# Swapping side chains on a minibinder for SAR0816

The target is the putative acetyltransferase SAR0816 from Staphylococcus aureus.

Target sequence: MRKFLSKEYHRTNPLWHVYRLVKFSKVFKNVIIIEFSKFIPSMVLKRHIYKQILNINIGNQSSIAYKVMLDIFYPELITIGSNSVIGYNVTILTHEALVDEFRYGPVTIGSNTLIGANATILPGITIGDNVKVAAGTVVSKDIPDNGFAYGNPMYIKMIRR

Starting binder: HNPLGLSPEEEKEMSVAMLQMMKDILEPALRENRRARAARRAAGEATEETEDMDDEMEEGFEEILRKLAKIRKDILAQ

A model of the two together, with the target as the first chain:
């Protein structure tokens, strides 16, 4: 089950009041940095920017590929282990703004894990170590260590060791 | 890992160049934002809401520029 906190809204969707939820200066900084970082080819520079400006927890030797979209409200709730690969155009969300609800929750990605190109990770998801997420997967539930996930809706197979 | 096949020195040079490109875009943007703010104040068009937004935009620009400078120092110290 996904781990998130939520706030209900009754008259209008939460984005009309978003700067009561997150400080504008934070979102402004995050948007600029996330957009600039998409085209940076240096993995060393990318890691410095993500860790120091977005406050993302990234382990050694993990890489974030071209055009990865990180959550603009709460990128600091993202944790990535060591030696993991986040593929092209992956989207990592730590918030969801629904019509009548605003949700936010952490995303944890383990070590030695591959997130295939164009995958989407929903808020409050834990992905274990030694996991493979196939390209285009919508990750809507936790994936245990050594799992292989694919599709939308998502399915999980275990990789025998 | 070395996705571009660069030496450690080449990676530093590329990083410093990219940081300079970001600075060269962001510093003029901050100066223009400050100029626009000054014009609104002089025209009597500043409100509590516009001043709050201007404060937050400047805070965002300043934080980015400060942290880019720190990253540059950290990279060059390696």
């Amino acid at each position: 089950m996904r781990k998130f906190l939520s706030k209900e809204y009754h008259r209008t969707n939460p984005l009309w009041h978003v700067y009561r939820l997150v400080k504008f200066s934070k979102v402004f900084k995050n948007v600029i940095i996330i957009e600039f970082s998409k085209f940076i080819p240096s993995m060393v520079l990318k890691r410095h920017i993500y860790k120091q400006i977005l406050n993302i927890n990234i382990g050694n030797q993990s890489s974030i590929a071209y055009k990865v979209m990180l959550d603009i409200f709460y990128p600091e709730l993202i944790t990535i282990g060591s030696n993991s690969v986040i593929g092209y155009n992956v989207t990592i969300l730590t918030h969801e703004a629904l019509v009548d609800e605003f949700r936010y929750g952490p995303v944890t990605i383990g070590s030695n894990t591959l997130i295939g190109a164009n995958a989407t990770i929903l808020p409050g998801i834990t992905i274990g170590d030694n996991v493979k997420v196939a390209a285009g997967t919508v990750v809507s539930k936790d994936i245990p260590d050594n799992g292989f996930a694919y599709g939308n809706p998502m399915y999980i197979k275990m990789i025998r060791r | 890992h070395n996705p571009l096949g660069l030496s450690p020195e080449e990676e530093k040079e590329m990083s410093v160049a990219m940081l300079q490109m970001m600075k060269d875009i962001l510093e003029p943007a901050l100066r223009e934002n400050r100029r626009a703010r000054a014009a609104r104040r002089a025209a009597g068009e500043a409100t509590e809401e516009t001043e709050d937004m201007d404060d937050e935009m400047e805070e965002g620009f300043e934080e980015i520029l400060r942290k880019l400078a720190k990253i540059r120092k950290d990279i060059l110290a390696q």

Every structure and binding outcome here is computed, and none has been measured.

## K to L at position 70

The starting binder is our baseline, and its K70, on helix 2, only grazes target Q52. With leucine there, predicted affinity is unaltered. The mutant's pose is uncertain, though the lysine had little contact to lose.

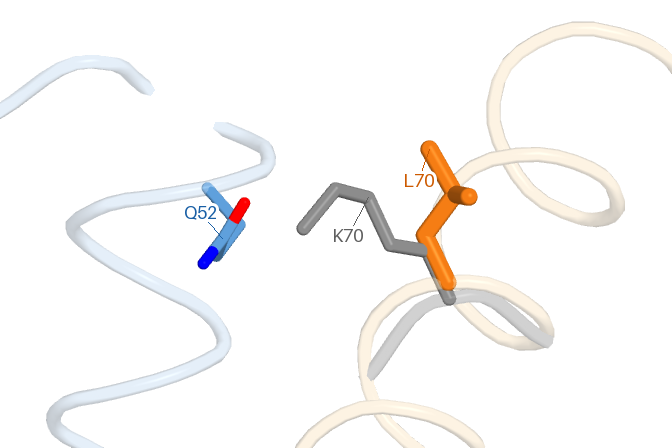
K to L at position 70 beside target Q52, with the old side chain gray, the new one orange and the target blue. Throughout, dashed lines are the polar contacts of just the one model drawn; the text follows the consensus of the predictions, so the two can differ.

## E to I at position 11, S to M at position 15

On helix 1, E11 rests against target V44, while S15 hydrogen-bonds to target S42 and touches L45. The pair is predicted to weaken binding. No reliable pose emerges; losing the serine's hydrogen bond may matter, but either swap could be responsible.

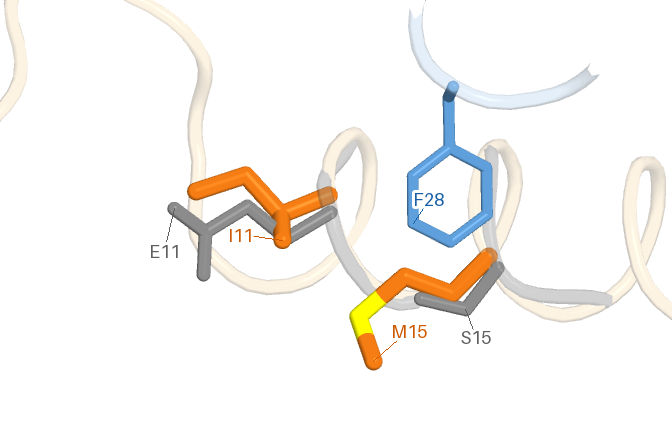
E to I at position 11 and S to M at position 15 with target F28, the old binder overlaid on the new pose.

## P to F at position 3

P3, in the binder's opening loop, leans on target M43. The mutant is expected to bind about as readily as the baseline. Phenylalanine meets target P41 instead, while binder S15 loses target L45 and binder E63 loses its packing and salt bridge with target K29. Gains and losses may cancel.

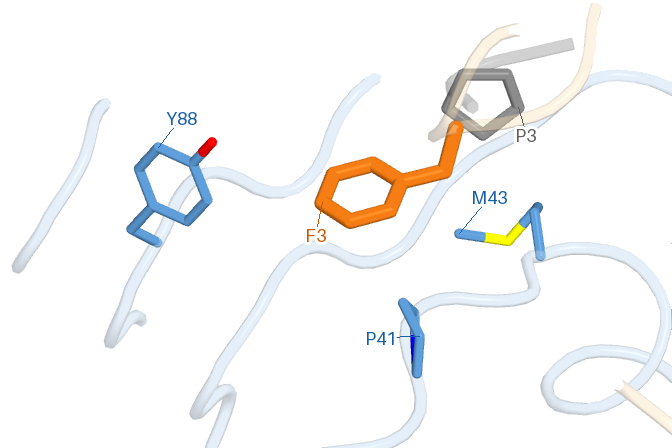
P to F at position 3 with target P41, M43 and Y88.

## K to Q at position 70

This swap removes the charge from the lysine that brushes target Q52. The mutant is predicted to keep the baseline's affinity. Glutamine also barely reaches Q52. Binder E59 and Q78 gain hydrogen bonds to target S25 and H48, perhaps offsetting packing lost by binder P3, L4 and S15.

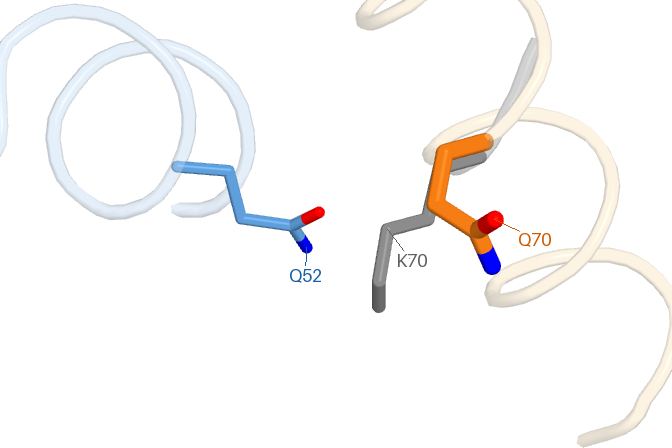
K to Q at position 70 beside target Q52.

## M to F at position 18, E to L at position 59

M18, on helix 1, nestles against target I40, P41 and L45. E59, on helix 2, forms a salt bridge with target K23 and touches S25. Computed affinity stays about level. The pose is unresolved, but phenylalanine could plausibly fill methionine's hydrophobic role.

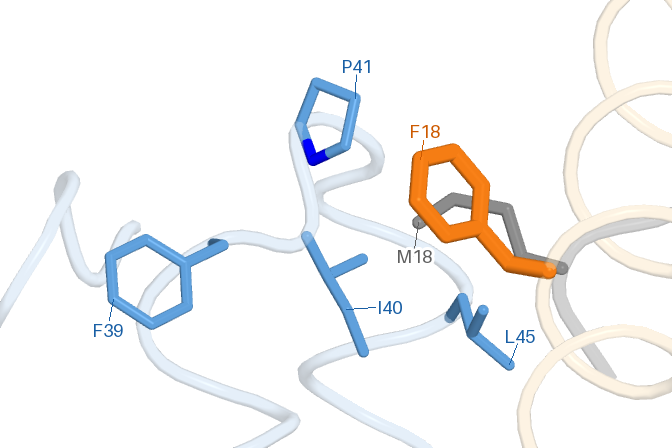
M to F at position 18 among target F39, I40, P41 and L45.

## I to E at position 64, D to H at position 74

Along helix 2, I64 sits against target K29, I32 and I33, and D74 skims target Q52. These swaps are predicted to weaken binding. The new contacts are unclear. Placing a charge against two isoleucines is a likely cost, although the histidine may contribute.

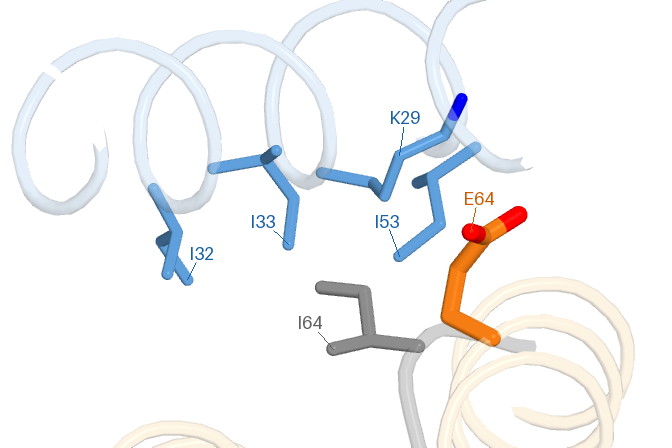
I to E at position 64 with target K29, I32, I33 and I53.

## E to L at position 59

Here E59, which pairs with target K23 and touches S25, is replaced alone. The mutant is modelled as binding about as readily as the baseline, without a dependable pose. Leucine cannot form a salt bridge, so this one looks dispensable.

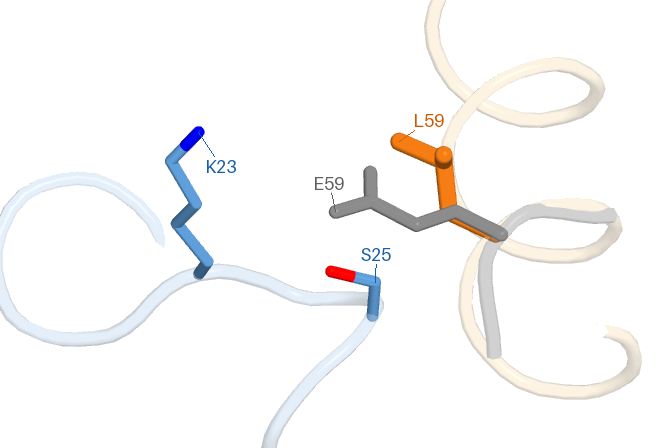
E to L at position 59 near target K23 and S25.

## M to V at position 53

M53, on helix 2, lies against target F24. The mutant is expected to retain the baseline's affinity. The shorter valine hardly reaches F24, but binder L68 picks up target I53, possibly compensating.

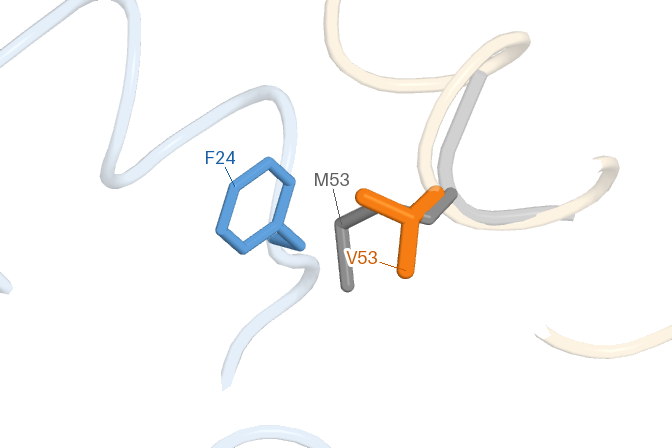
M to V at position 53 beside target F24.

## S to D at position 15, I to M at position 64

S15 hydrogen-bonds to target S42 and touches L45, while I64 meets target K29, I32 and I33. Predicted affinity is compromised. With no trustworthy pose, the cause could be a charge beside L45, the loss of isoleucine's branched shape, or both.

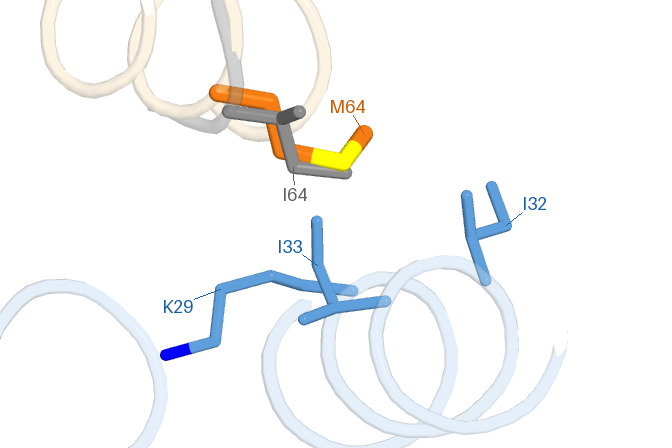
I to M at position 64 with target K29, I32 and I33.

## S to W at position 15, M to F at position 18, E to Q at position 56

S15 contacts target S42 and L45, and M18 covers target I40, P41 and L45. On helix 2, E56 lies along target K23, F24 and S25, hydrogen-bonding to the backbone of the latter two. The trio is predicted to weaken binding. Its placement is uncertain; bulky tryptophan may crowd the serine's site, but its effect is not isolated.

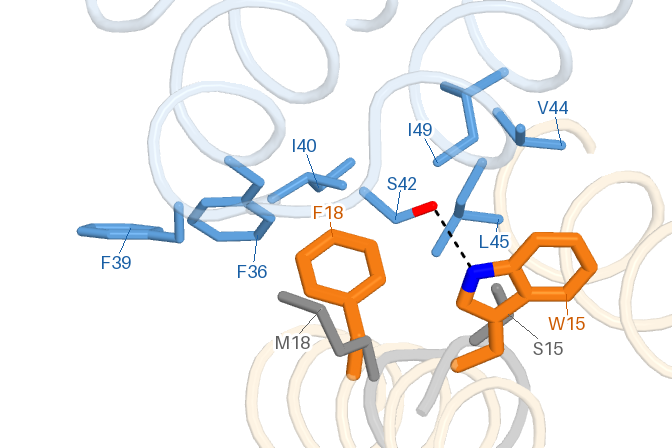
S to W at position 15 and M to F at position 18 with target F36, F39, I40, S42, V44, L45 and I49.

## Q to R at position 78

Q78, at the binder's tail, lightly touches target H48. The mutant is expected to bind less readily than the baseline. There is no clear pose, and so faint an original contact does not explain the drop.

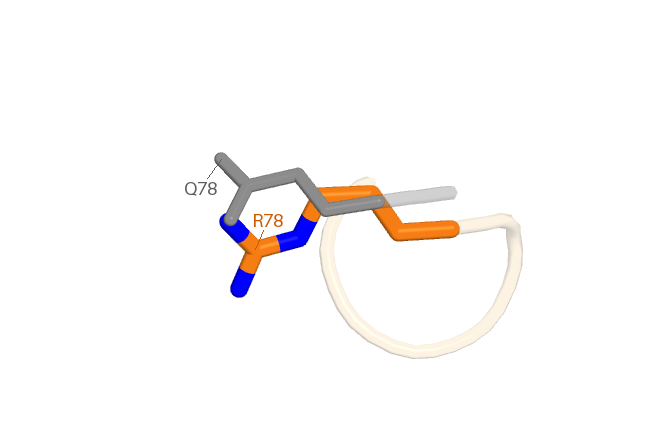
Q to R at position 78, with the old binder overlaid on the new pose.

## M to I at position 22

M22, on helix 1, presses on target F36. The mutant is predicted to lose affinity. Its contacts are uncertain, but isoleucine branches near the backbone and may lack methionine's flexible reach toward the ring.

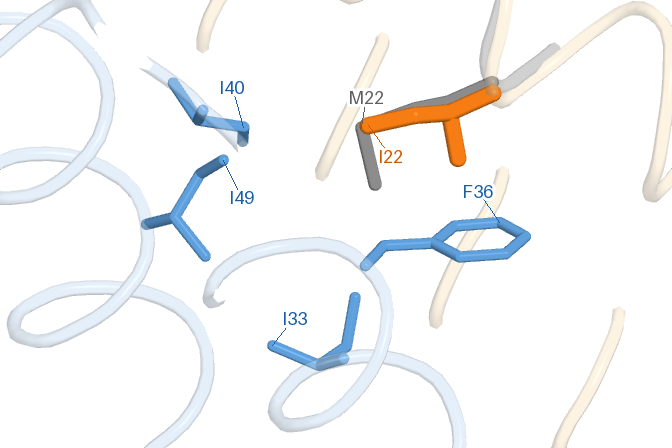
M to I at position 22 among target I33, F36, I40 and I49.

## E to D at position 11, E to Q at position 56

The baseline is still the starting binder, where E11 touches target V44 and E56 lies along target K23, F24 and S25. Predicted affinity improves, and both swaps enter the baseline.

The shorter D11 hydrogen-bonds to target S42, while Q56 keeps glutamate's packing and backbone hydrogen bonds without its charge. Either could help. Q56 also appeared in the weaker triple mutant, a reminder that a combination says little about each member.

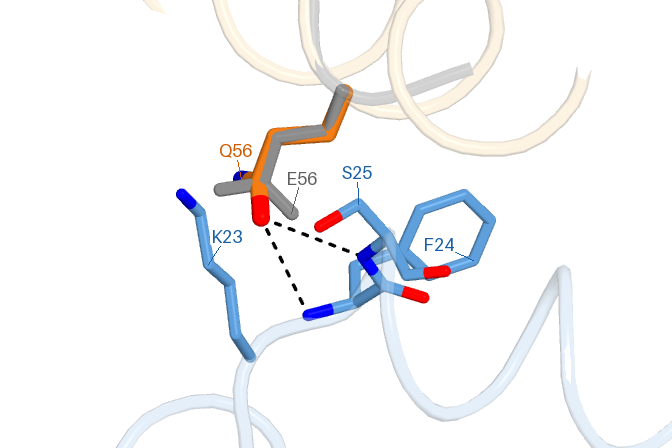
E to Q at position 56 with target K23, F24 and S25.

## P to Y at position 3

In this baseline, P3 only brushes target P41. Tyrosine is predicted to strengthen binding, and it is carried forward.

Y3 packs against target P41, M43 and A65, makes a backbone-to-backbone hydrogen bond with P41, and hydrogen-bonds to the backbone of target Y66. Phenylalanine brought no gain here, which suggests that the hydroxyl matters, although that swap was made on a different baseline.

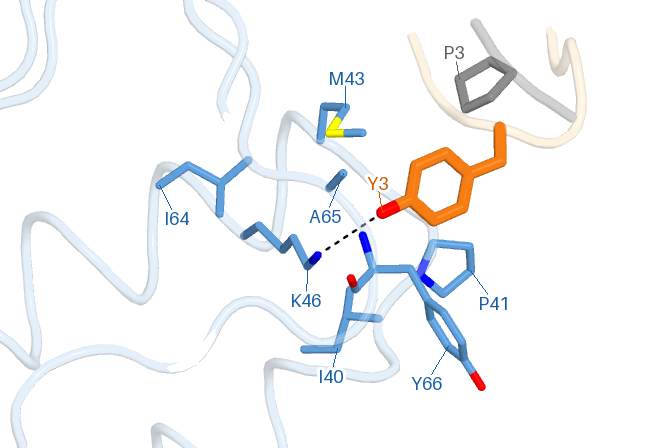
P to Y at position 3 with target residues including P41, M43, A65 and Y66.

## L to F at position 65

L65, on helix 2, has no lasting contact with the target. The mutant is expected to bind slightly more readily, and it becomes the baseline. F65 makes no steady target contact either, so the interface does not explain this small gain.

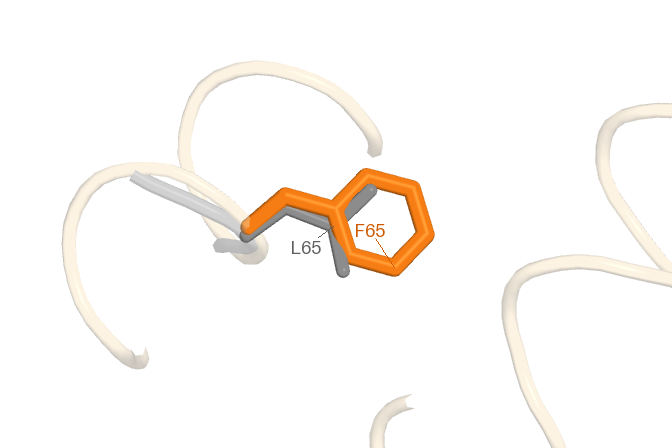
L to F at position 65, with no target residue close enough to show.

## E to A at position 13, M to K at position 57, G to A at position 60

E13, on helix 1, has no consistent target contact. On helix 2, M57 rests on target F24 and F28, and G60 barely reaches target S25, F28 and K29. The mutant is predicted to gain a great deal of affinity, and all three swaps are kept.

A60 now packs against the residues glycine only grazed. K57 still lies on both rings, presumably through its hydrocarbon stem. A13 stays out of steady contact, and binder E59 loses its packing on target S25. Alanine at position 60 may fill a gap and steady the helix, but no swap can take the credit alone.

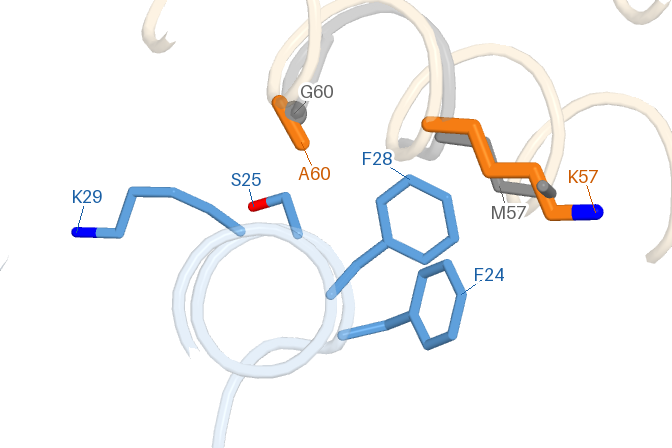
G to A at position 60 and M to K at position 57 with target F24, S25, F28 and K29.

## The resulting binder

The best design carries Y3, D11, A13, Q56, K57, A60 and F65. It is predicted to bind far better than the start, with a confidently modelled interface.

Final binder: HNYLGLSPEEDKAMSVAMLQMMKDILEPALRENRRARAARRAAGEATEETEDMDDQKEEAFEEIFRKLAKIRKDILAQ

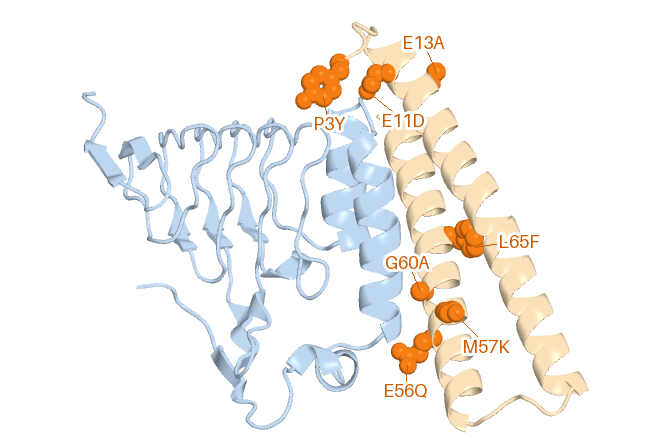
The whole final complex, with the target pale blue, the binder pale orange and the changed side chains as orange spheres.

## What this target wants

The predictions favor two helices presenting hydrophobic side chains. On helix 1, M18, L19, M22, I25 and L26 cover the target patch around F36, I40 and L45. On helix 2, F61, I64, I71 and I75 run from target F28 and I32 to H48, I49 and I53.

Around that core, they favor tyrosine at binder position 3, short hydrogen-bonding residues at 11 and 15 facing target S42, and glutamine at 56 against the target backbone. Alanine at 60 and a long side chain at 57 fit beside target F28. The choices at 11, 56, 57 and 60 are supported only in combination, while positions 53, 59 and 70 tolerate the swaps tried.

The predictions argue against isoleucine at binder position 22 and arginine at 78. Every mutant that replaces binder S15 or I64 also fares worse, always alongside other swaps, so the cautious choice is to keep the small serine and the branched, hydrophobic isoleucine.